# Designing an antibody Fv against XisI

The target is the XisI protein from Cyanophyceae: MDRLEQYRTEICTVFNQYLKDLPSKEQNETIAICDEKTDNYLLMNVGWNGYQRQHGIFFHLRIIEEKIHIEWNGTEEIVENLIEQGIPESAFIPAFRHPDFRAELAIV

The starting Fv, with heavy (HC) and light (LC) chains each numbered sequentially: VH: QVQLVQSGAEVKKPGASVKVSCKASGYTLSVSFIQWVRQAPGQGLEWMGEILEMFDLTEYTENFKDRVTMTRDTSTSTVYMELSSLRSEDTAVYYCARERFGQQGFYFLEVWGQGTLVTVSS VL: DIQMTQSPSSLSASVGDRVTITCGASENVDDYLNWYQQKPGKAPKLLIYGALNLEDGVPSRFSGSGSGTDFTLTISSLQPEDFATYYCQNAEGHIWTFGQGTKVEIK

This is the structural model for those sequences.
């Protein structure tokens, strides 16, 4: 089994399903960016709320050394859905937390 | 949608321990931090610590680290806060709250439990 | 730990008044500052996150300003439902701290 290819495929599949399930918004767009060359997987908003600019990455995964680093988790649905699709919880690293406060994860 | 339901009020004697539960509904235990905050009668909010549900990682303030233990039960989507060696000044309402990630690096406590009154009296 | 100091600790005001509450941090917290409202017997409710951003459902009379170490919550025209205690909260780093609270009472 190619674990890396499984992760890439599942991430982009879950991203595409997430986008399909989003409510239609006239002034806002949610964009999925799947870059297998760098193994960066992003969800971002682009748009407007009235005259206020809406622009930002709200979800970011990286694959590093066959682990899925959660760089930013602005929606809990994505990680939960990846686990439901068969990716083990042990594959994930809470990268949004400083490494000094993640030492216990190195054991598991 | 997402709710946190805490266990009921408790009356304890000094020196005892209390274990407060916080059950999530509307999502499974995942990458959410659950924060514990207490409030003594007539006083402000005091952050006690946090547990990252999926990774079983905990962080406690210096004031509580020798007396508090936070644990989880993923099968029931429940986290627990246990405070030992209770004193009268531990009389408070204990809240659990779920951390949410905003855009651009912002964290906040969006969903709060209803609170659990713990009374410590002789 | 970063100490958060609110001012004033209490105030009395009338409906329609402009109310300003300040929050000072002992260290730079950039924009990682949240504001909560709490009514007696209730859990706190998020009003503003990241110093400036209104949570969904929060009336536009609430606004936040500041960055670094000095922050302000403003209620432009106080309403009867705004009589409550308000807390700032540092969300920079891995240890969170609350201000001591500001109680807004009916004059």

All structures and outcomes here are computed predictions, untested by experiment.

## HC Arg30, Trp55 and Ile107

What happens with arginine in place of HC Ser30, tryptophan in place of HC Phe55 and isoleucine in place of HC Tyr107?

The variant is a better predicted binder, and all three mutations stay. Arginine reaches target Ile83 and forms a salt bridge with Glu89, where serine has no lasting contact. Tryptophan keeps phenylalanine's hydrophobic contacts and adds a hydrogen bond to the target's Phe92 backbone. These gains probably outweigh losing tyrosine's bond to the target's Phe96 backbone.

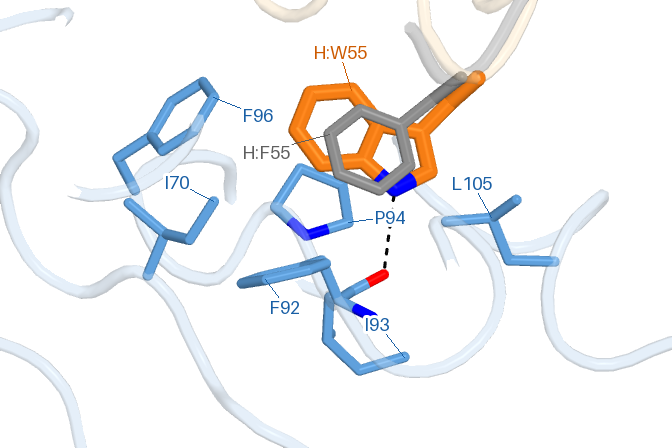
Tryptophan (orange) in place of HC Phe55 (gray), with target residues including Ile70, Phe92 and Pro94 (blue). Dashes in these pictures mark polar contacts in a single prediction; the text goes by what most predictions agree on, which may be fewer bonds.

## HC Ser28 and Asn106

Does it help to put serine in place of HC Thr28 and asparagine in place of HC Phe106?

It does: the pair outperforms the best design so far in silico and is kept. Old and new side chains alike only graze target Glu80 and Trp72, respectively. HC Leu57 trades target Leu105 for Arg102, but the contacts offer no clear explanation.

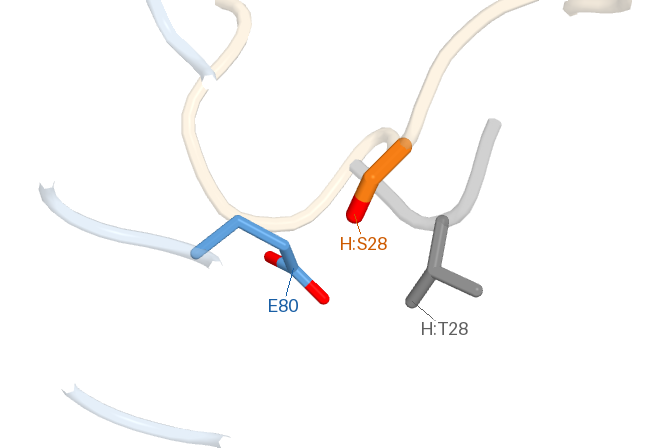
Serine in place of HC Thr28, with target Glu80.

## HC Tyr31 and Met55

What about tyrosine in place of HC Val31 and methionine in place of HC Trp55?

Predicted binding is far poorer, so both are dropped. Methionine gives up target Ile70, Ile93 and Phe96, and cannot donate the hydrogen bond to Phe92. Tyrosine reaches target Ile70 and Phe92, apparently without making up for the missing indole ring.

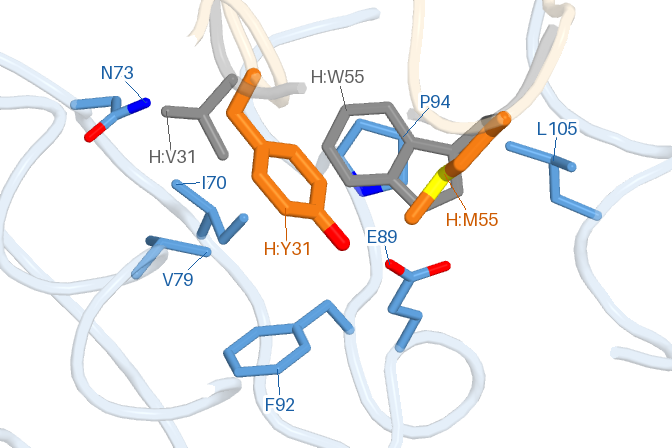
Methionine and tyrosine at HC 55 and 31, with target Ile70, Val79 and Phe92.

## HC Ala28, Asn102 and Thr106

How does the design fare with alanine in place of HC Ser28, asparagine in place of HC Gly102 and threonine in place of HC Asn106?

It underperforms badly in silico and is set aside. Alanine rests against target Glu80, but glycine's backbone hydrogen bond to target Trp72 disappears, and threonine makes no stable contact. Asparagine may fit poorly where CDR-H3 approaches the target so closely.

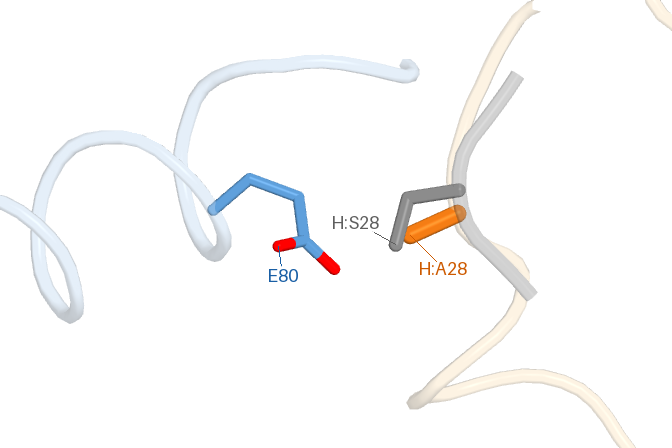
Alanine in place of HC Ser28, with target Glu80.

## HC Phe27, Ile33 and Lys52

What follows from phenylalanine in place of HC Tyr27, isoleucine in place of HC Phe33 and lysine in place of HC Leu52?

The result is a poorer predicted binder, and none is kept. Lysine loses leucine's contact with target Phe96 and brings a positive charge beside Arg97, suggesting repulsion. Isoleucine still meets target Phe96, while the new phenylalanine merely brushes Glu76.

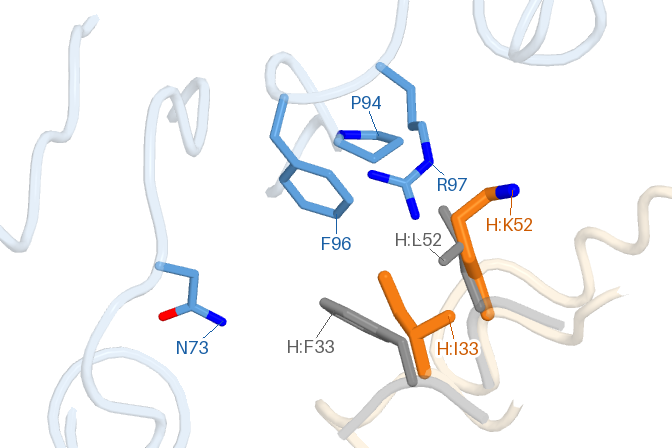
Lysine and isoleucine at HC 52 and 33, with target Phe96 and Arg97.

## HC Val101 and Leu107

How does CDR-H3 take valine in place of HC Phe101 and leucine in place of HC Ile107?

This variant falls far behind in silico and is discarded. Valine touches target Trp72, Asn73 and Gly74 but misses Phe96, which the ring reaches. Leucine loses isoleucine's hold on target Trp72. Thinner packing against these aromatics is a likely cause.

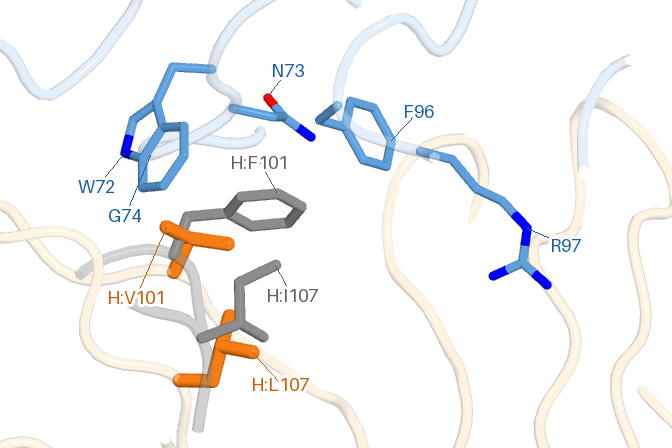
Valine and leucine at HC 101 and 107, with target Trp72, Asn73 and Phe96.

## HC Ile27 and Ile101

And with isoleucine in place of both HC Tyr27 and HC Phe101?

Predicted binding is again much poorer, and neither stays. HC Ile27 gains target Glu76, but HC Ile101 loses target Asn73, and neighbouring HC Gly102 loses its bond to target Trp72. A flat ring may suit position 101 better than a branched chain.

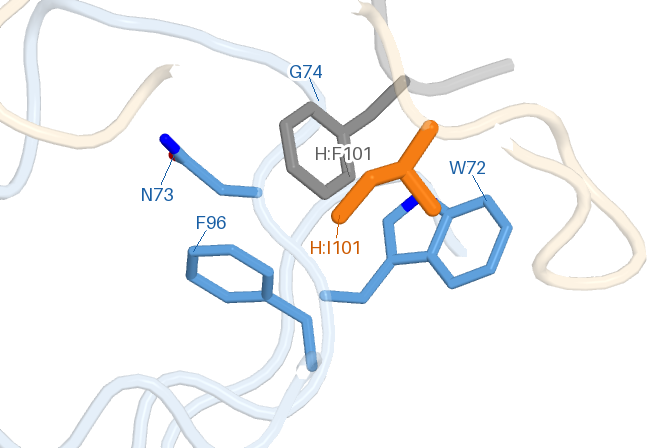
Isoleucine in place of HC Phe101, with target Trp72, Asn73 and Phe96.

## HC Val53 and His101

What comes of valine in place of HC Glu53 and histidine in place of HC Phe101?

A far better predicted binder emerges and becomes the best design so far. Histidine preserves the ring contacts with target Trp72, Asn73 and Phe96, and adds a hydrogen bond to the Asn73 backbone. HC position 53 has no persistent contact before or after, though removing its charge could also contribute.

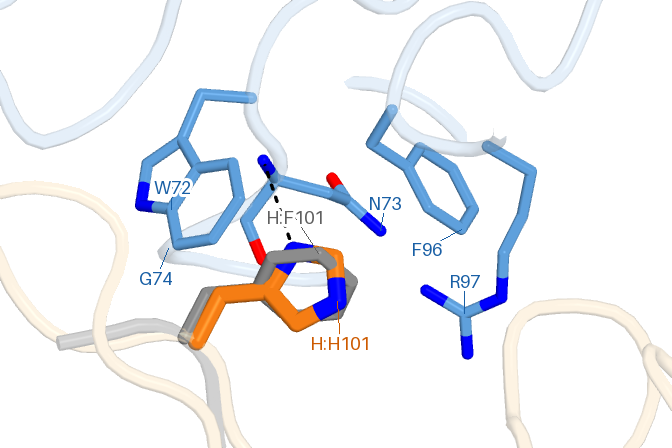
Histidine in place of HC Phe101, with target Trp72, Asn73 and Phe96.

## HC Ala102 and LC Leu94

Is anything gained by alanine in place of HC Gly102 and leucine in place of LC His94?

No, the variant underperforms heavily in silico and is left behind. Alanine retains the backbone bond to target Trp72, and leucine keeps target Phe101 while adding Arg97. The cost may lie elsewhere: HC Glu110 approaches the like-charged target Glu76, and HC Val31, Phe33 and Leu52 each lose a partner.

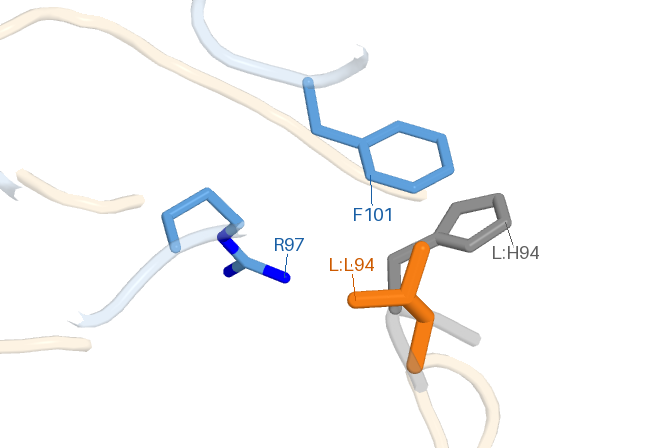
Leucine in place of LC His94, with target Arg97 and Phe101.

## HC Val33, Leu54 and Ala102

What if alanine in place of HC Gly102 comes with valine in place of HC Phe33 and leucine in place of HC Met54?

This combination outperforms the best design so far in silico, and all three carry forward. Valine keeps target Phe96 but releases Asn73, while leucine holds methionine's partners, target Ile83, Glu89 and Phe92. HC Ser32 gains a hydrogen bond to target Glu76 and HC Trp55 regains target Phe96, so the loops may settle better. Alanine, its backbone bond intact, is evidently tolerable here.

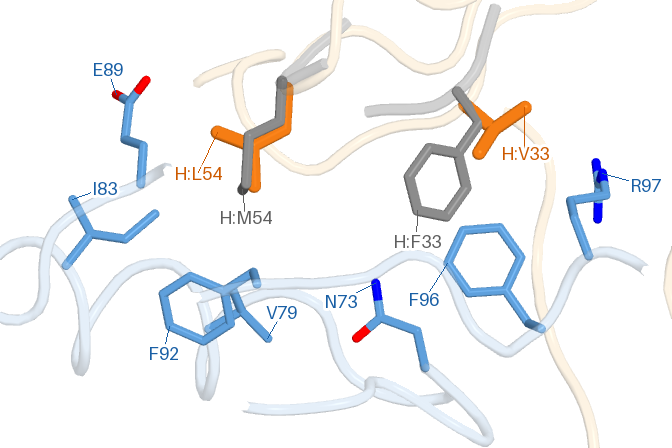
Leucine and valine at HC 54 and 33, with target Ile83, Phe92 and Phe96.

## HC Met32, Tyr52 and Gln106

Where do methionine in place of HC Ser32, tyrosine in place of HC Leu52 and glutamine in place of HC Asn106 lead?

They give a much poorer predicted binder and are dropped. Tyrosine hydrogen-bonds to target Arg97 but leaves Pro94, methionine forfeits serine's bond to target Glu76, and glutamine stays peripheral. HC His101 also loses its bond to target Asn73, perhaps because the added bulk shifts the loops.

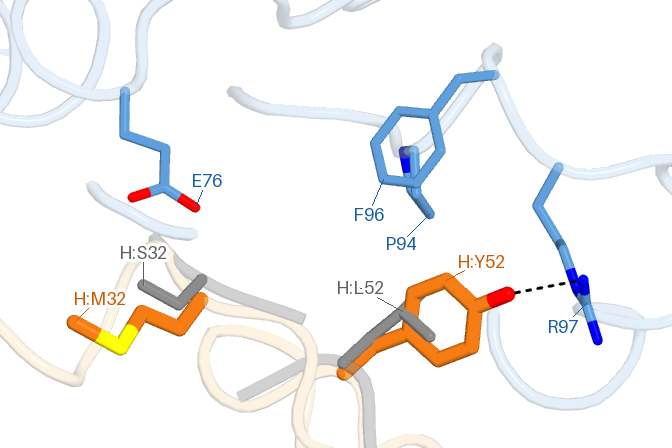
Tyrosine and methionine at HC 52 and 32, with target Glu76, Pro94 and Arg97.

## HC Glu54, HC His106 and LC Asn94

How about glutamate in place of HC Leu54, histidine in place of HC Asn106 and asparagine in place of LC His94?

The set underperforms in silico and is not kept. Glutamate abandons target Ile83 and Phe92 and sits near Glu89, where like charges probably repel. The other two positions keep their contacts.

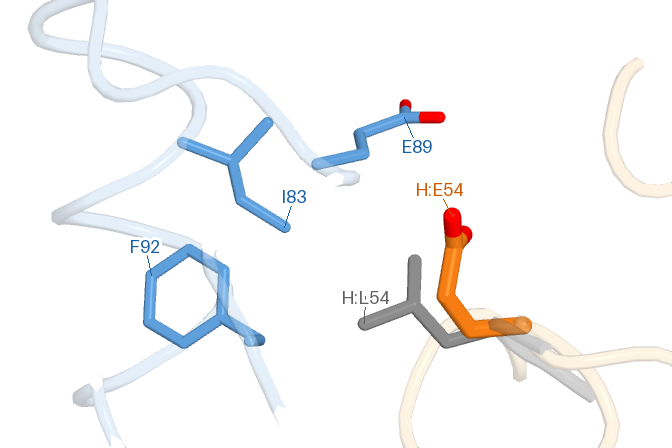
Glutamate in place of HC Leu54, with target Ile83, Glu89 and Phe92.

## HC Val54 and Val98

What does valine do in place of both HC Leu54 and HC Arg98?

Predicted binding is poorer, so leucine and arginine remain. HC Val54 is hydrophobic but seems too short to reach target Ile83 and Phe92. HC Val98 cannot replace the salt bridge to target Glu76. Either loss could matter.

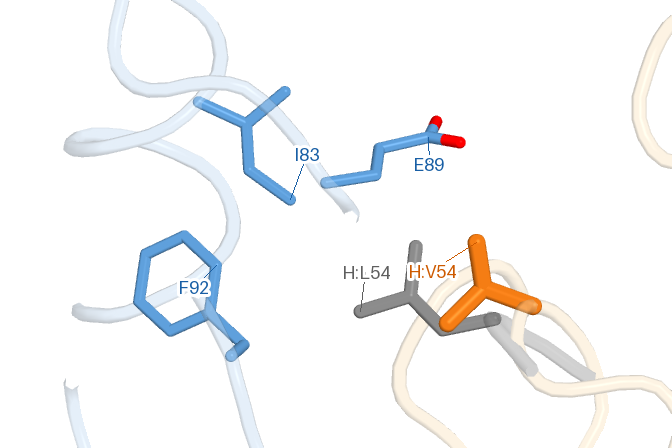
Valine in place of HC Leu54, with target Ile83, Glu89 and Phe92.

## HC Glu31 and Gly54

What changes with glutamate in place of HC Val31 and glycine in place of HC Leu54?

This is a poorer predicted binder and goes no further. Glutamate hydrogen-bonds to target Asn73 but lies near the acidic Glu80. Glycine loses all of leucine's contacts, and HC Trp55 stops packing against target Phe92 and Ile93, suggesting that leucine supports its neighbour.

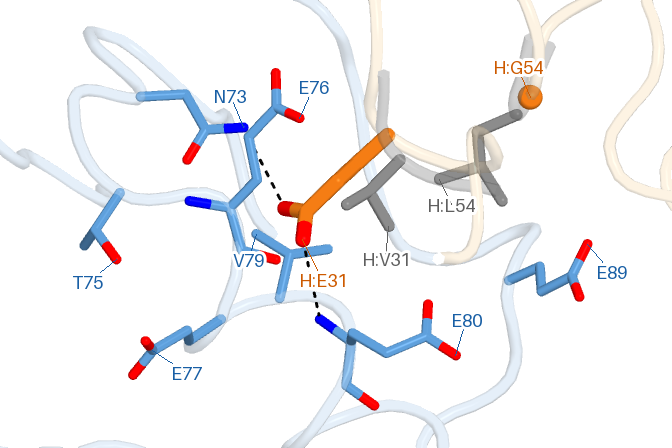
Glutamate and glycine at HC 31 and 54, with target Asn73, Glu80 and Glu89.

## HC His31, HC Ala55 and LC Tyr94

What is the effect of histidine in place of HC Val31, alanine in place of HC Trp55 and tyrosine in place of LC His94?

The variant underperforms by a wide margin in silico and is discarded. Alanine retains only target Pro94 and Leu105 from tryptophan's broad footprint. Histidine's bond to the target's Glu76 backbone and tyrosine's added contact with target Arg97 apparently cannot compensate.

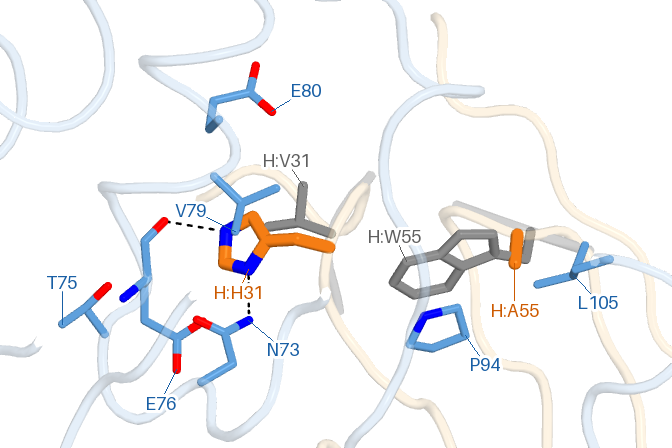
Histidine and alanine at HC 31 and 55, with target Glu76, Pro94 and Leu105.

## What XisI wants from a binder

The best design overall, a far better predicted binder than the start, carries HC Ser28, Arg30, Val33, Val53, Leu54, Trp55, His101, Ala102, Asn106 and Ile107: VH: QVQLVQSGAEVKKPGASVKVSCKASGYSLRVSVIQWVRQAPGQGLEWMGEILVLWDLTEYTENFKDRVTMTRDTSTSTVYMELSSLRSEDTAVYYCARERHAQQGNIFLEVWGQGTLVTVSS VL: DIQMTQSPSSLSASVGDRVTITCGASENVDDYLNWYQQKPGKAPKLLIYGALNLEDGVPSRFSGSGSGTDFTLTISSLQPEDFATYYCQNAEGHIWTFGQGTKVEIK

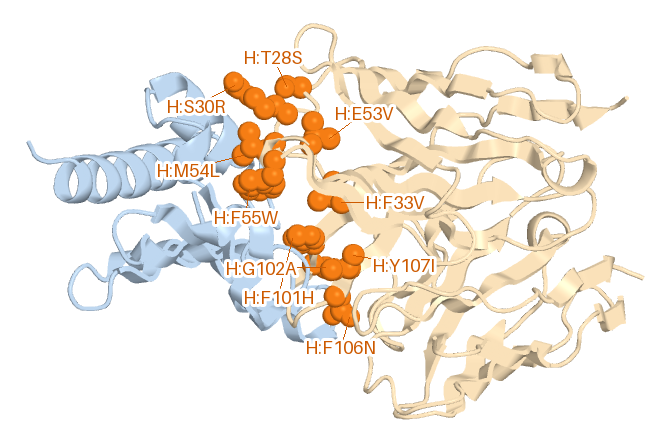
The final complex, with the target pale blue, the binder pale orange and mutated side chains as orange spheres.

This interface is modelled with confidence, though each residue's contribution is inferred, since the mutations come in groups. The predictions favor tryptophan at HC 55, spanning the hydrophobic patch around target Phe92 and bonding to its backbone, beside a leucine at HC 54 that reaches target Ile83. At HC 101 they favor a hydrogen-bonding ring against target Trp72, Asn73 and Phe96, followed by a small residue at HC 102.

Around this core, they favor complementary charges: HC Arg30 and Arg98 facing target Glu80, Glu89 and Glu76, and HC Glu50 and Glu99 facing target Arg97. Modest hydrophobic side chains suit HC 31, 33 and 52, as do serine at HC 32 and histidine at LC 94. The predictions argue against shrinking HC 54 or 55, branched side chains at HC 101, acids near the target's glutamates, and a positive charge beside its Arg97.